# Fitting an antibody to an archaeal ArsR regulator

How does an antibody grip a surface that mixes oily side chains with charged ones? This mostly helical site on an archaeal ArsR family transcriptional regulator offers leucines and methionine among lysines, glutamates and arginine, so a binder must cover hydrocarbon without stranding polar groups.

Target: MSRCSKENLEKIKANILRIIYDESPKAISALEIANIEVRDKEFVLKLLREMEMSNLVKNVTNKFSRKSYWAMTDQTYNKYKELL

Starting antibody Fv: VH: EVQLQQSGPELVQPGASVKISCKTSGYSFLWNEMHWVKQSHGKSLEWIGGIQPLLGLISYKQSFKDKATLTVDKSSSTAYMELNSLTSEDSAVYYCATTPKPYWGQGTLVTVSA VL: DILLTQSPAILSVSPGERVSFSCRASQSVGSYLHWFQQRINGSPRLLIEYASNRASGIPSRFSGSGSGTDFTLTINSVESEDIADYYCQQKDIDPLTFGSGTKLEIK

The predicted pose of the binder on its target:
């Protein structure tokens, strides 16, 4: 983990969270997030799943979509906005 | 090594309040959710509520909404649960536990004397 | 709230036997189900995370399987130290919920 320390992971998660906030109310795909962050899509997807389990983001993927889509709930959006 | 160290046992009188602490280390406190769980003697585990420390998002089981108050101290990576208006039915062991990776505290015994 | 139904309430087996614990969810929780062991007077100990992933330090005799609504914890060859209560837990859908537990007894 020398290339992705604990502090670096938190920084990447913070960037992902901001990207999702900025796209609200429109959902954004893991692929698009990965392109913006210039990182591997599967790495970004792992972080998104962890963030979902911590109630920071929500997977809103359509049943028939090949891409995963991610958004904030209204409550999460409002709380994030208050901390800006 | 992840540690969740809870405060020691409490013996209290009915009507009192108690505040249990859960001091954490070894994981990303702000980016993980902290939950509180009740286990009455001889009974199953019952979820009380959870708090997301980064955003301060709090949820409670409806039956605990007026009983429990969850807070965090970000600077010390410590979570707290306050239980108010204690009755004998509140006598239990209380745990803190994390998600998504479920680490557990050692438990805090609360005994409400009649 | 997601109801987790564990069955049976008590399992009584001999040392060395294979035993399986059942957990059934009232609606799909995907793979977001975990298994815990609790020995008498002990705190919960994580055994299996995400339905099938053995937690660090857990003996290979423990395994988990299932997805969606039906989940199984298996002990391939039961040892005397395995006397405990076993619980399932989910957090795919808020709120976090637990099964009522299965008590393992060794004959």
């Amino acid at each position: 983990m020398s290339r992705c320390s604990k502090e670096n992971l938190e920084k990447i998660k913070a960037n992902i969270l901001r990207i999702i906030y900025d796209e609200s109310p429109k959902a954004i795909s893991a692929l698009e997030i990965a392109n913006i962050e210039v990182r591997d899509k599967e790495f970004v997807l792992k972080l998104l799943r962890e963030m979902e389990m911590s109630n920071l983001v929500k997977n809103v993927t359509n049943k028939f979509s090949r891409k995963s889509y991610w958004a904030m709930t209204d409550q999460t959006y409002n709380k994030y906005k208050e901390l800006l | 090594e992840v540690q969740l160290q809870q405060s020691g046992p409490e013996l209290v009188q009915p009507g009192a309040s108690v505040k249990i602490s859960c001091k954490t280390s070894g994981y990303s406190f702000l980016w993980n959710e902290m939950h509180w769980v009740k286990q009455s003697h001889g009974k199953s585990l019952e979820w009380i509520g959870g708090i997301q420390p980064l955003l301060g998002l709090i949820s409670y089981k409806q039956s605990f909404k007026d009983k429990a108050t969850l807070t965090v101290d970000k600077s010390s990576s410590t979570a707290y649960m306050e239980l108010n208006s204690l009755t004998s039915e509140d006598s239990a062991v209380y745990y803190c536990a994390t998600t998504p990776k479920p680490y557990w505290g050692q438990g805090t015994l609360v005994t409400v004397s009649a | 709230d997601i109801l987790l139904t564990q069955s049976p309430a008590i399992l009584s087996v001999s040392p060395g036997e294979r035993v399986s614990f059942s957990c059934r969810a009232s609606q799909s929780v995907g793979s977001y189900l975990h298994w815990f062991q609790q020995r008498i007077n002990g705190s919960p100990r994580l055994l299996i995370e995400y339905a099938s992933n053995r937690a660090s330090g857990i003996p290979s005799r423990f395994s988990g399987s299932g997805s969606g609504t039906d989940f199984t914890l298996t002990i391939n060859s039961v040892e005397s130290e395995d006397i405990a209560d076993y619980y399932c837990q989910q957090k795919d859908i808020d709120p976090l919920t637990f099964g009522s537990g299965t008590k393992l007894e060794i004959k």

Structures and outcomes here are computed, not measured. Numbering is sequential along each chain, and each variant is compared with the parent, the best design so far.

## VH phenylalanine in place of Tyr27, tyrosine in place of Trp31, arginine in place of Leu54; VL glycine in place of Tyr32

Tyr27's backbone hydrogen-bonds to target Lys6, Trp31 covers target Glu10, Lys13, Ala14 and two leucines, Leu54 grazes those leucines, and Tyr32 meets target Met53. Can all four change?

Prediction: The variant ranks far lower, with no reliable pose. Lost aromatic surface may contribute.

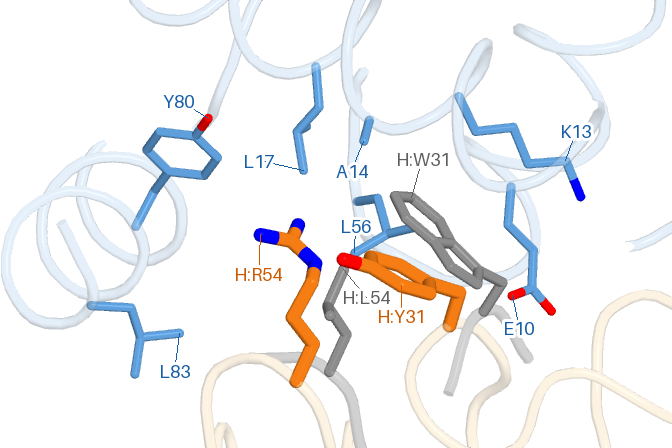
VH Tyr31 and Arg54 overlaid on the parent's pose near target Leu17 and Leu56, with old side chains gray, new ones orange and target residues blue. Throughout, dashed lines are the polar contacts of just the one model drawn; some don't hold up in repeat predictions, and the text doesn't count them.

## VH tyrosine in place of Asn32, leucine in place of Pro102

Asn32 brushes target Ser54, and Pro102 makes no steady contact. Do such marginal positions matter?

Prediction: The variant ranks higher and becomes the parent. Neither residue gains contacts, but VH Thr99 now hydrogen-bonds to target Met53 and Ser54, suggesting that the loops settle differently.

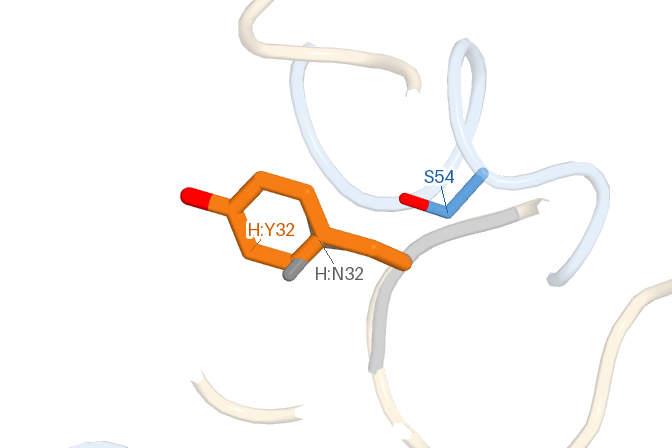
VH Asn32 to tyrosine, beside target Ser54.

## VL glutamate in place of Asp94

Asp94, initially bonded to target Asn55, has no lasting contact in this parent. What does a longer acid do?

Prediction: Predicted binding is reduced. Glu94 finds no partner either, and VH Thr99 loses its bond to target Ser54, for no evident reason.

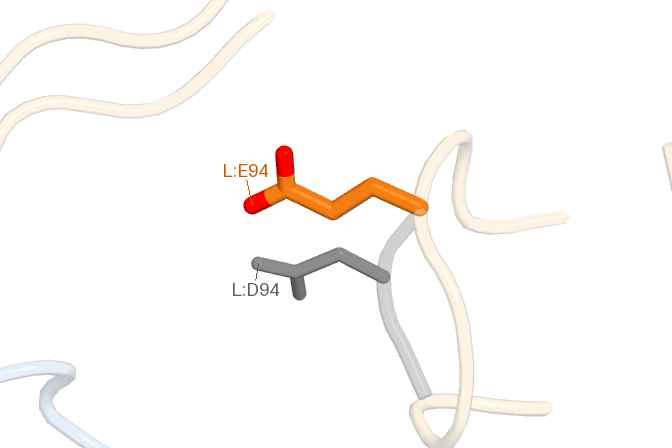
VL Asp94 to glutamate, with no target residue close enough to draw.

## VH alanine in place of Gly26, phenylalanine in place of Tyr32 and Leu57; VL valine in place of Tyr32

Leu57 rests against target Gln75, Thr76 and Lys79, while the others make glancing contacts. Does a less polar surface suit?

Prediction: It underperforms badly in silico. No dependable pose emerges, and no single mutation can be blamed.

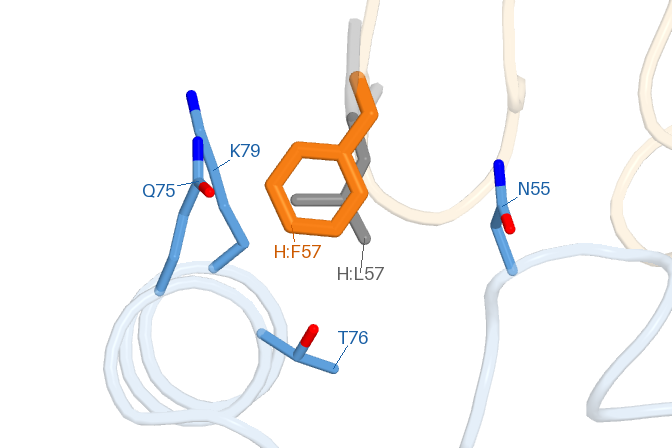
VH Leu57 to phenylalanine, near target Gln75, Thr76 and Lys79.

## VH threonine in place of Gly26, alanine in place of Leu54, valine in place of Gly56, tryptophan in place of Leu57

The glycines skim target Lys6 and Lys79, and the leucines sit as before. Can bulk be redistributed?

Prediction: This is a much poorer predicted binder, without a settled pose. Replacing flexible glycines may strain the loops.

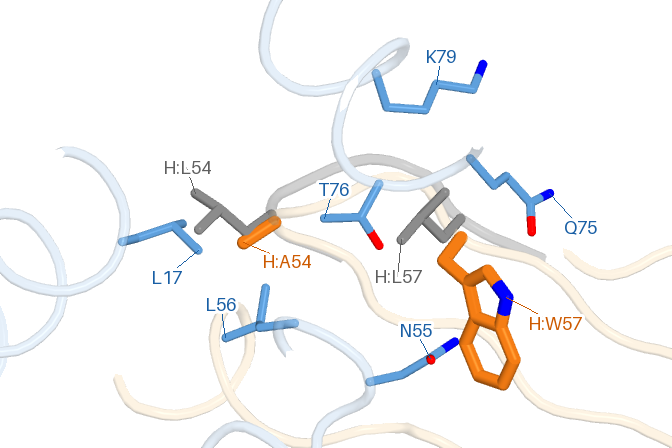
VH Trp57 and Ala54 overlaid on the parent's pose, near target Leu17, Leu56 and Lys79.

## VH tyrosine in place of Leu54

Leu54 lightly touches target Leu17, Leu56 and Leu83. Would a ring fit this oily patch?

Prediction: The variant ranks far lower. Tyr54 packs against target Leu17, but VH Thr99 loses both hydrogen bonds as others form. The ring may push the antibody out of register.

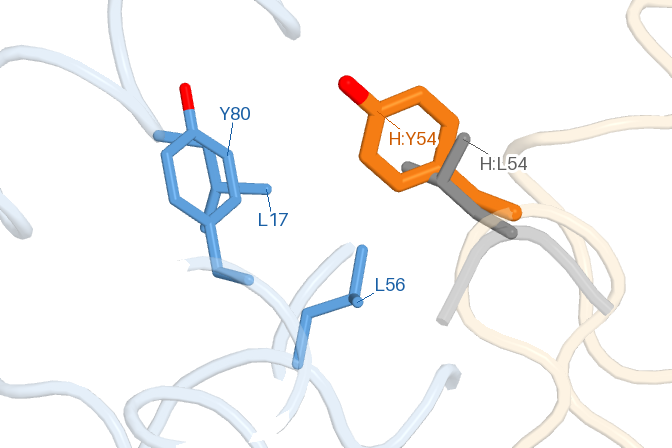
VH Leu54 to tyrosine, beside target Leu17, Leu56 and Tyr80.

## VH asparagine in place of Leu54; VL serine in place of Tyr32

Leu54 borders the target leucines, and Tyr32 grazes target Arg49 and Glu52. How do small polar residues fare?

Prediction: Predicted binding is greatly reduced, and the pose is uncertain. An amide may suit the leucines poorly, though either mutation could be responsible.

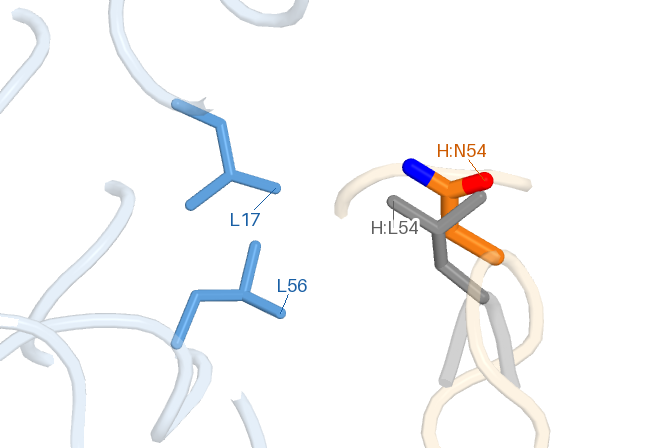
VH Leu54 to asparagine, near target Leu17 and Leu56.

## VH arginine in place of Leu57

Leu57 lies along target Gln75, Thr76 and Lys79. Does this polar neighborhood welcome a charge?

Prediction: The variant is predicted to bind far worse, with no convincing pose. Arginine may repel target Lys79, whose hydrocarbon stem can accommodate leucine.

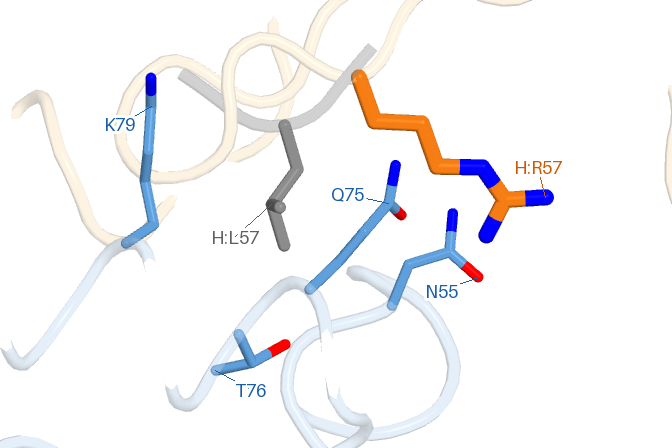
VH Leu57 to arginine, near target Gln75, Thr76 and Lys79.

## VH histidine in place of Ser28, tyrosine in place of Gly56

Ser28 hydrogen-bonds to target Glu10, and Gly56 skims target Lys79. Is there room for rings?

Prediction: It ranks far lower and lacks a trustworthy pose. Crowding at either position is plausible.

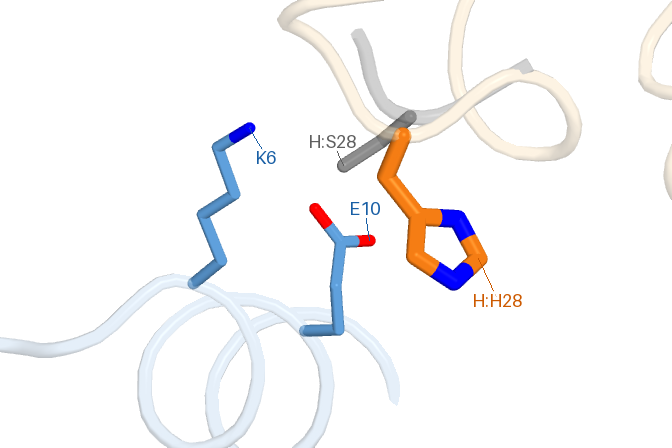
VH Ser28 to histidine, near target Lys6 and Glu10.

## VH tyrosine in place of Ser28, serine in place of Leu57, valine in place of Pro100; VL aspartate in place of Lys91

Ser28 meets target Glu10, Leu57 target Lys79, and Pro100 and Lys91 target Met53. Can these contacts be remade together?

Prediction: The variant underperforms heavily in silico. No firm pose appears, perhaps because several anchors change at once.

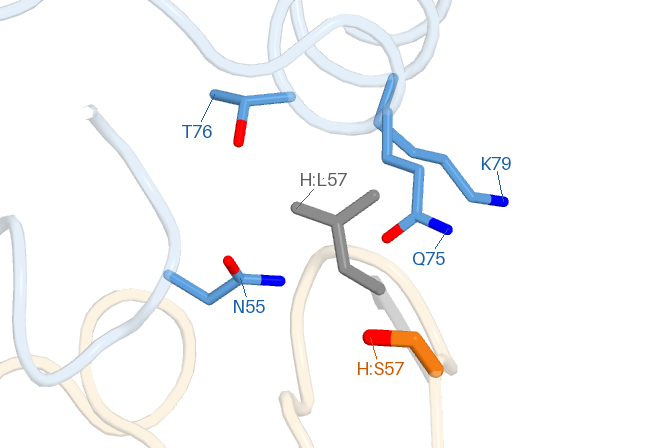
VH Leu57 to serine, near target Gln75, Thr76 and Lys79.

## VH methionine in place of Glu33

Glu33 presses against target Ser54 and Asn55. Does that require an acid?

Prediction: The variant is predicted to bind better and becomes the parent. Met33 keeps both contacts, and VL Lys91 gains a hydrogen bond to target Asn55. Methionine probably fills the space without the cost of burying a charge.

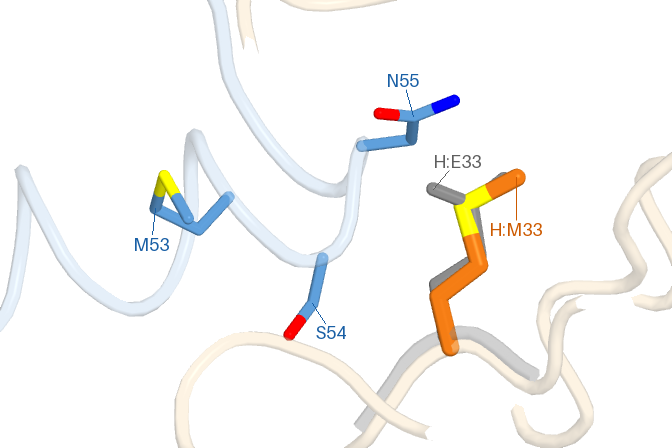
VH Glu33 to methionine, beside target Met53, Ser54 and Asn55.

## VL histidine in place of Lys91, glutamate in place of Asp94

Both residues now hydrogen-bond to target Asn55, and Lys91 also bonds to target Met53's backbone. Are they replaceable?

Prediction: Predicted binding is essentially unchanged, so the parent stays. Glu94 keeps its bond, while His91 only packs against target Met53. Lysine's bonds seem dispensable in this combination.

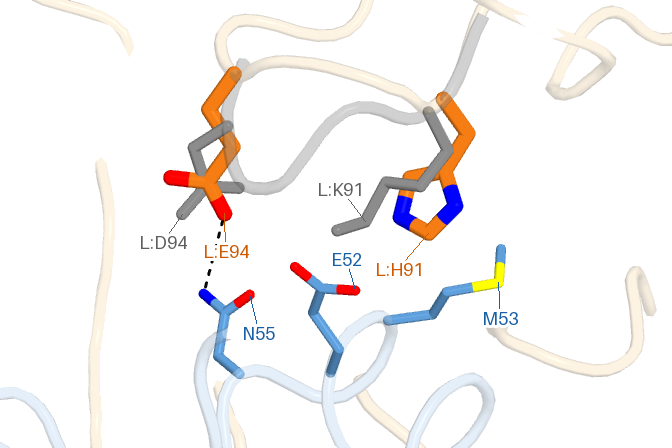
VL Lys91 to histidine and Asp94 to glutamate, near target Met53 and Asn55.

## VL aspartate in place of Ser31, threonine in place of Ser52, tyrosine in place of Asp92, glutamate in place of Asp94

Only Asp94 has a steady partner, target Asn55. What does remodeling this edge do?

Prediction: The variant outperforms the parent in silico and replaces it. Asp31 forms a salt bridge with target Arg49, which VL Tyr50 also engages. Glu94 holds target Asn55, while Thr52 and Tyr92 make no steady contact. Charge pairing is a likely contributor, but it is not tested alone.

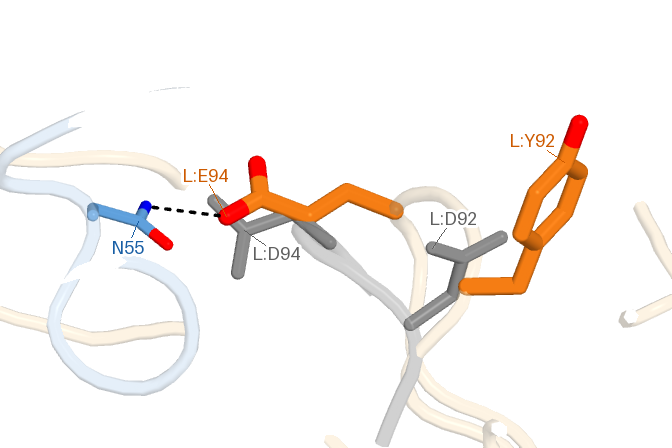
VL Asp94 to glutamate and Asp92 to tyrosine, with target Asn55.

## VL arginine in place of Tyr32

Tyr32 now packs against and hydrogen-bonds to target Glu52. Would an opposite charge serve?

Prediction: This is a poorer predicted binder. Arg32 makes the salt bridge but sits close to target Arg49, where repulsion may outweigh the gain.

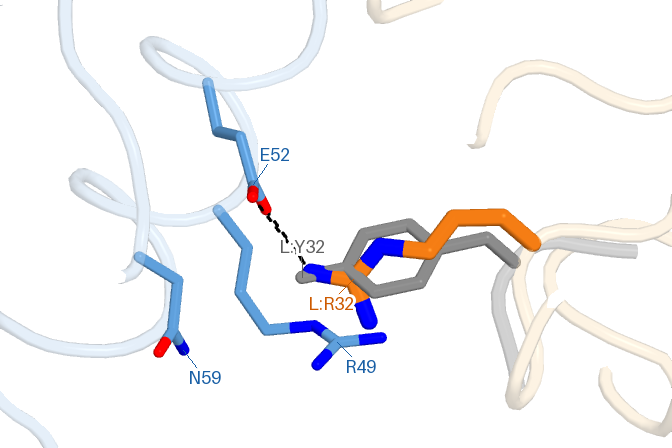
VL Tyr32 to arginine, near target Arg49 and Glu52.

## VH asparagine in place of Ser28, glutamine in place of Thr99

Ser28 bonds to target Glu10, and Thr99 to target Met53 and Ser54. Can amides do these jobs?

Prediction: It ranks far lower. Asn28 keeps its bond, but Gln99 scarcely reaches its partners, and VL Lys91 loses both hydrogen bonds. The longer side chain may unsettle this central network.

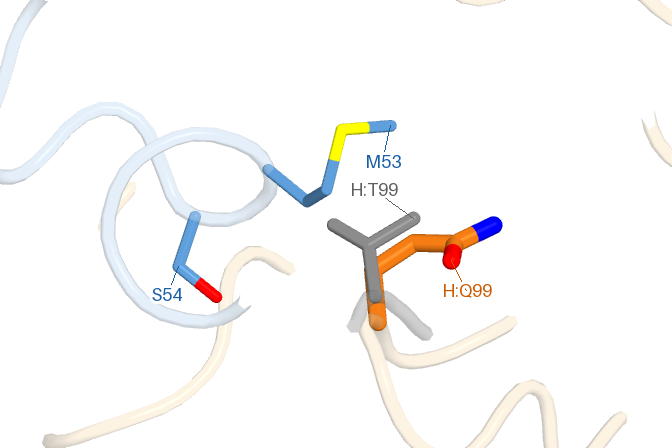
VH Thr99 to glutamine, near target Met53 and Ser54.

## VH valine in place of Leu54

Leu54 still just brushes the target leucines. What about a shorter hydrocarbon?

Prediction: The variant is predicted to bind worse. Val54 packs against target Leu56, but VL Tyr50 loses its bond to target Arg49, possibly through a shift in the pose.

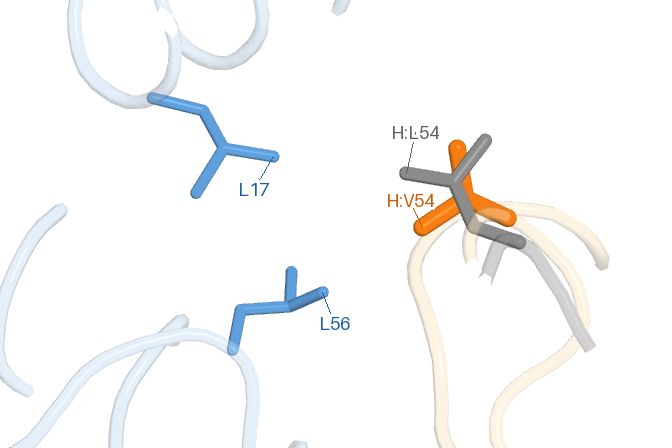
VH Leu54 to valine, near target Leu17 and Leu56.

## VH asparagine in place of Ser28, arginine in place of Leu54

Ser28 holds target Glu10, and Leu54 borders the oily patch. Are these polar substitutes tolerated?

Prediction: Predicted binding is sharply reduced, although both positions keep their contacts. A charge beside leucines may be costly, but Asn28 could also contribute.

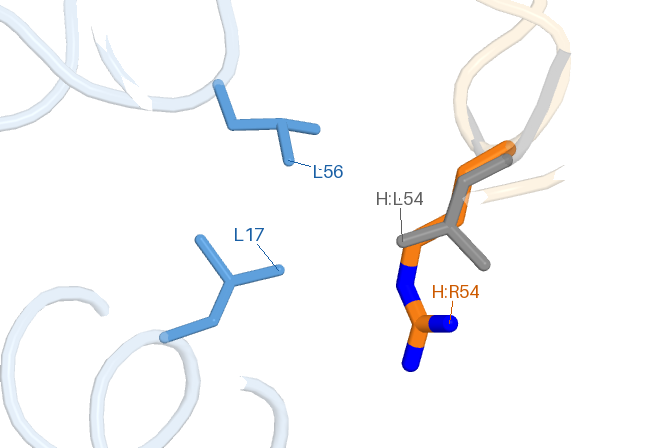
VH Leu54 to arginine, near target Leu17 and Leu56.

## VH tyrosine in place of Trp31

Trp31 spans target Glu10, Lys13, Ala14, Leu17 and Leu56. Is one ring enough?

Prediction: The variant ranks lower. Tyr31 misses target Leu17, and two VL hydrogen bonds vanish. Tryptophan's broader face probably fills this surface better.

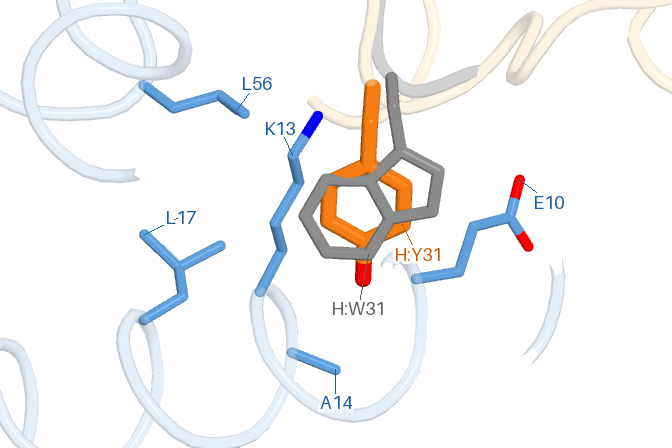
VH Trp31 to tyrosine, among target Glu10, Lys13, Ala14, Leu17 and Leu56.

## What this target wants

The best design carries VH Tyr32, Met33 and Leu102 with VL Asp31, Thr52, Tyr92 and Glu94. It ranks far above the start, with a confidently modeled interface.

Final design: VH: EVQLQQSGPELVQPGASVKISCKTSGYSFLWYMMHWVKQSHGKSLEWIGGIQPLLGLISYKQSFKDKATLTVDKSSSTAYMELNSLTSEDSAVYYCATTPKLYWGQGTLVTVSA VL: DILLTQSPAILSVSPGERVSFSCRASQSVGDYLHWFQQRINGSPRLLIEYATNRASGIPSRFSGSGSGTDFTLTINSVESEDIADYYCQQKYIEPLTFGSGTKLEIK

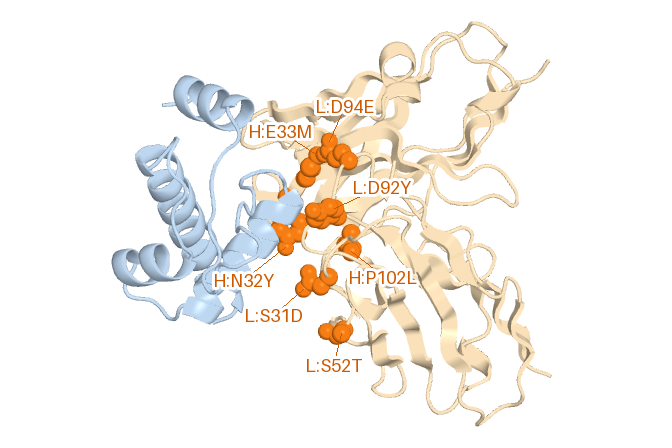
The final complex, target pale blue and binder pale orange, with changed side chains as orange spheres.

The predictions favor hydrophobic cover from VH: tryptophan at 31, methionine at 33, and leucines at 54, 55 and 57. Small hydroxyl residues supply hydrogen bonds, VH Ser28 to target Glu10 and VH Thr99 to target Met53's backbone, with VH Pro100 packed alongside.

On VL, the favored design sets Asp31 and Tyr50 against target Arg49, Tyr32 against target Glu52, and Lys91 and Glu94 against target Asn55.

The predictions discourage resizing VH Leu54, shrinking VH Trp31, and placing arginine beside target Arg49 or Lys79, even where the mutation adds a contact.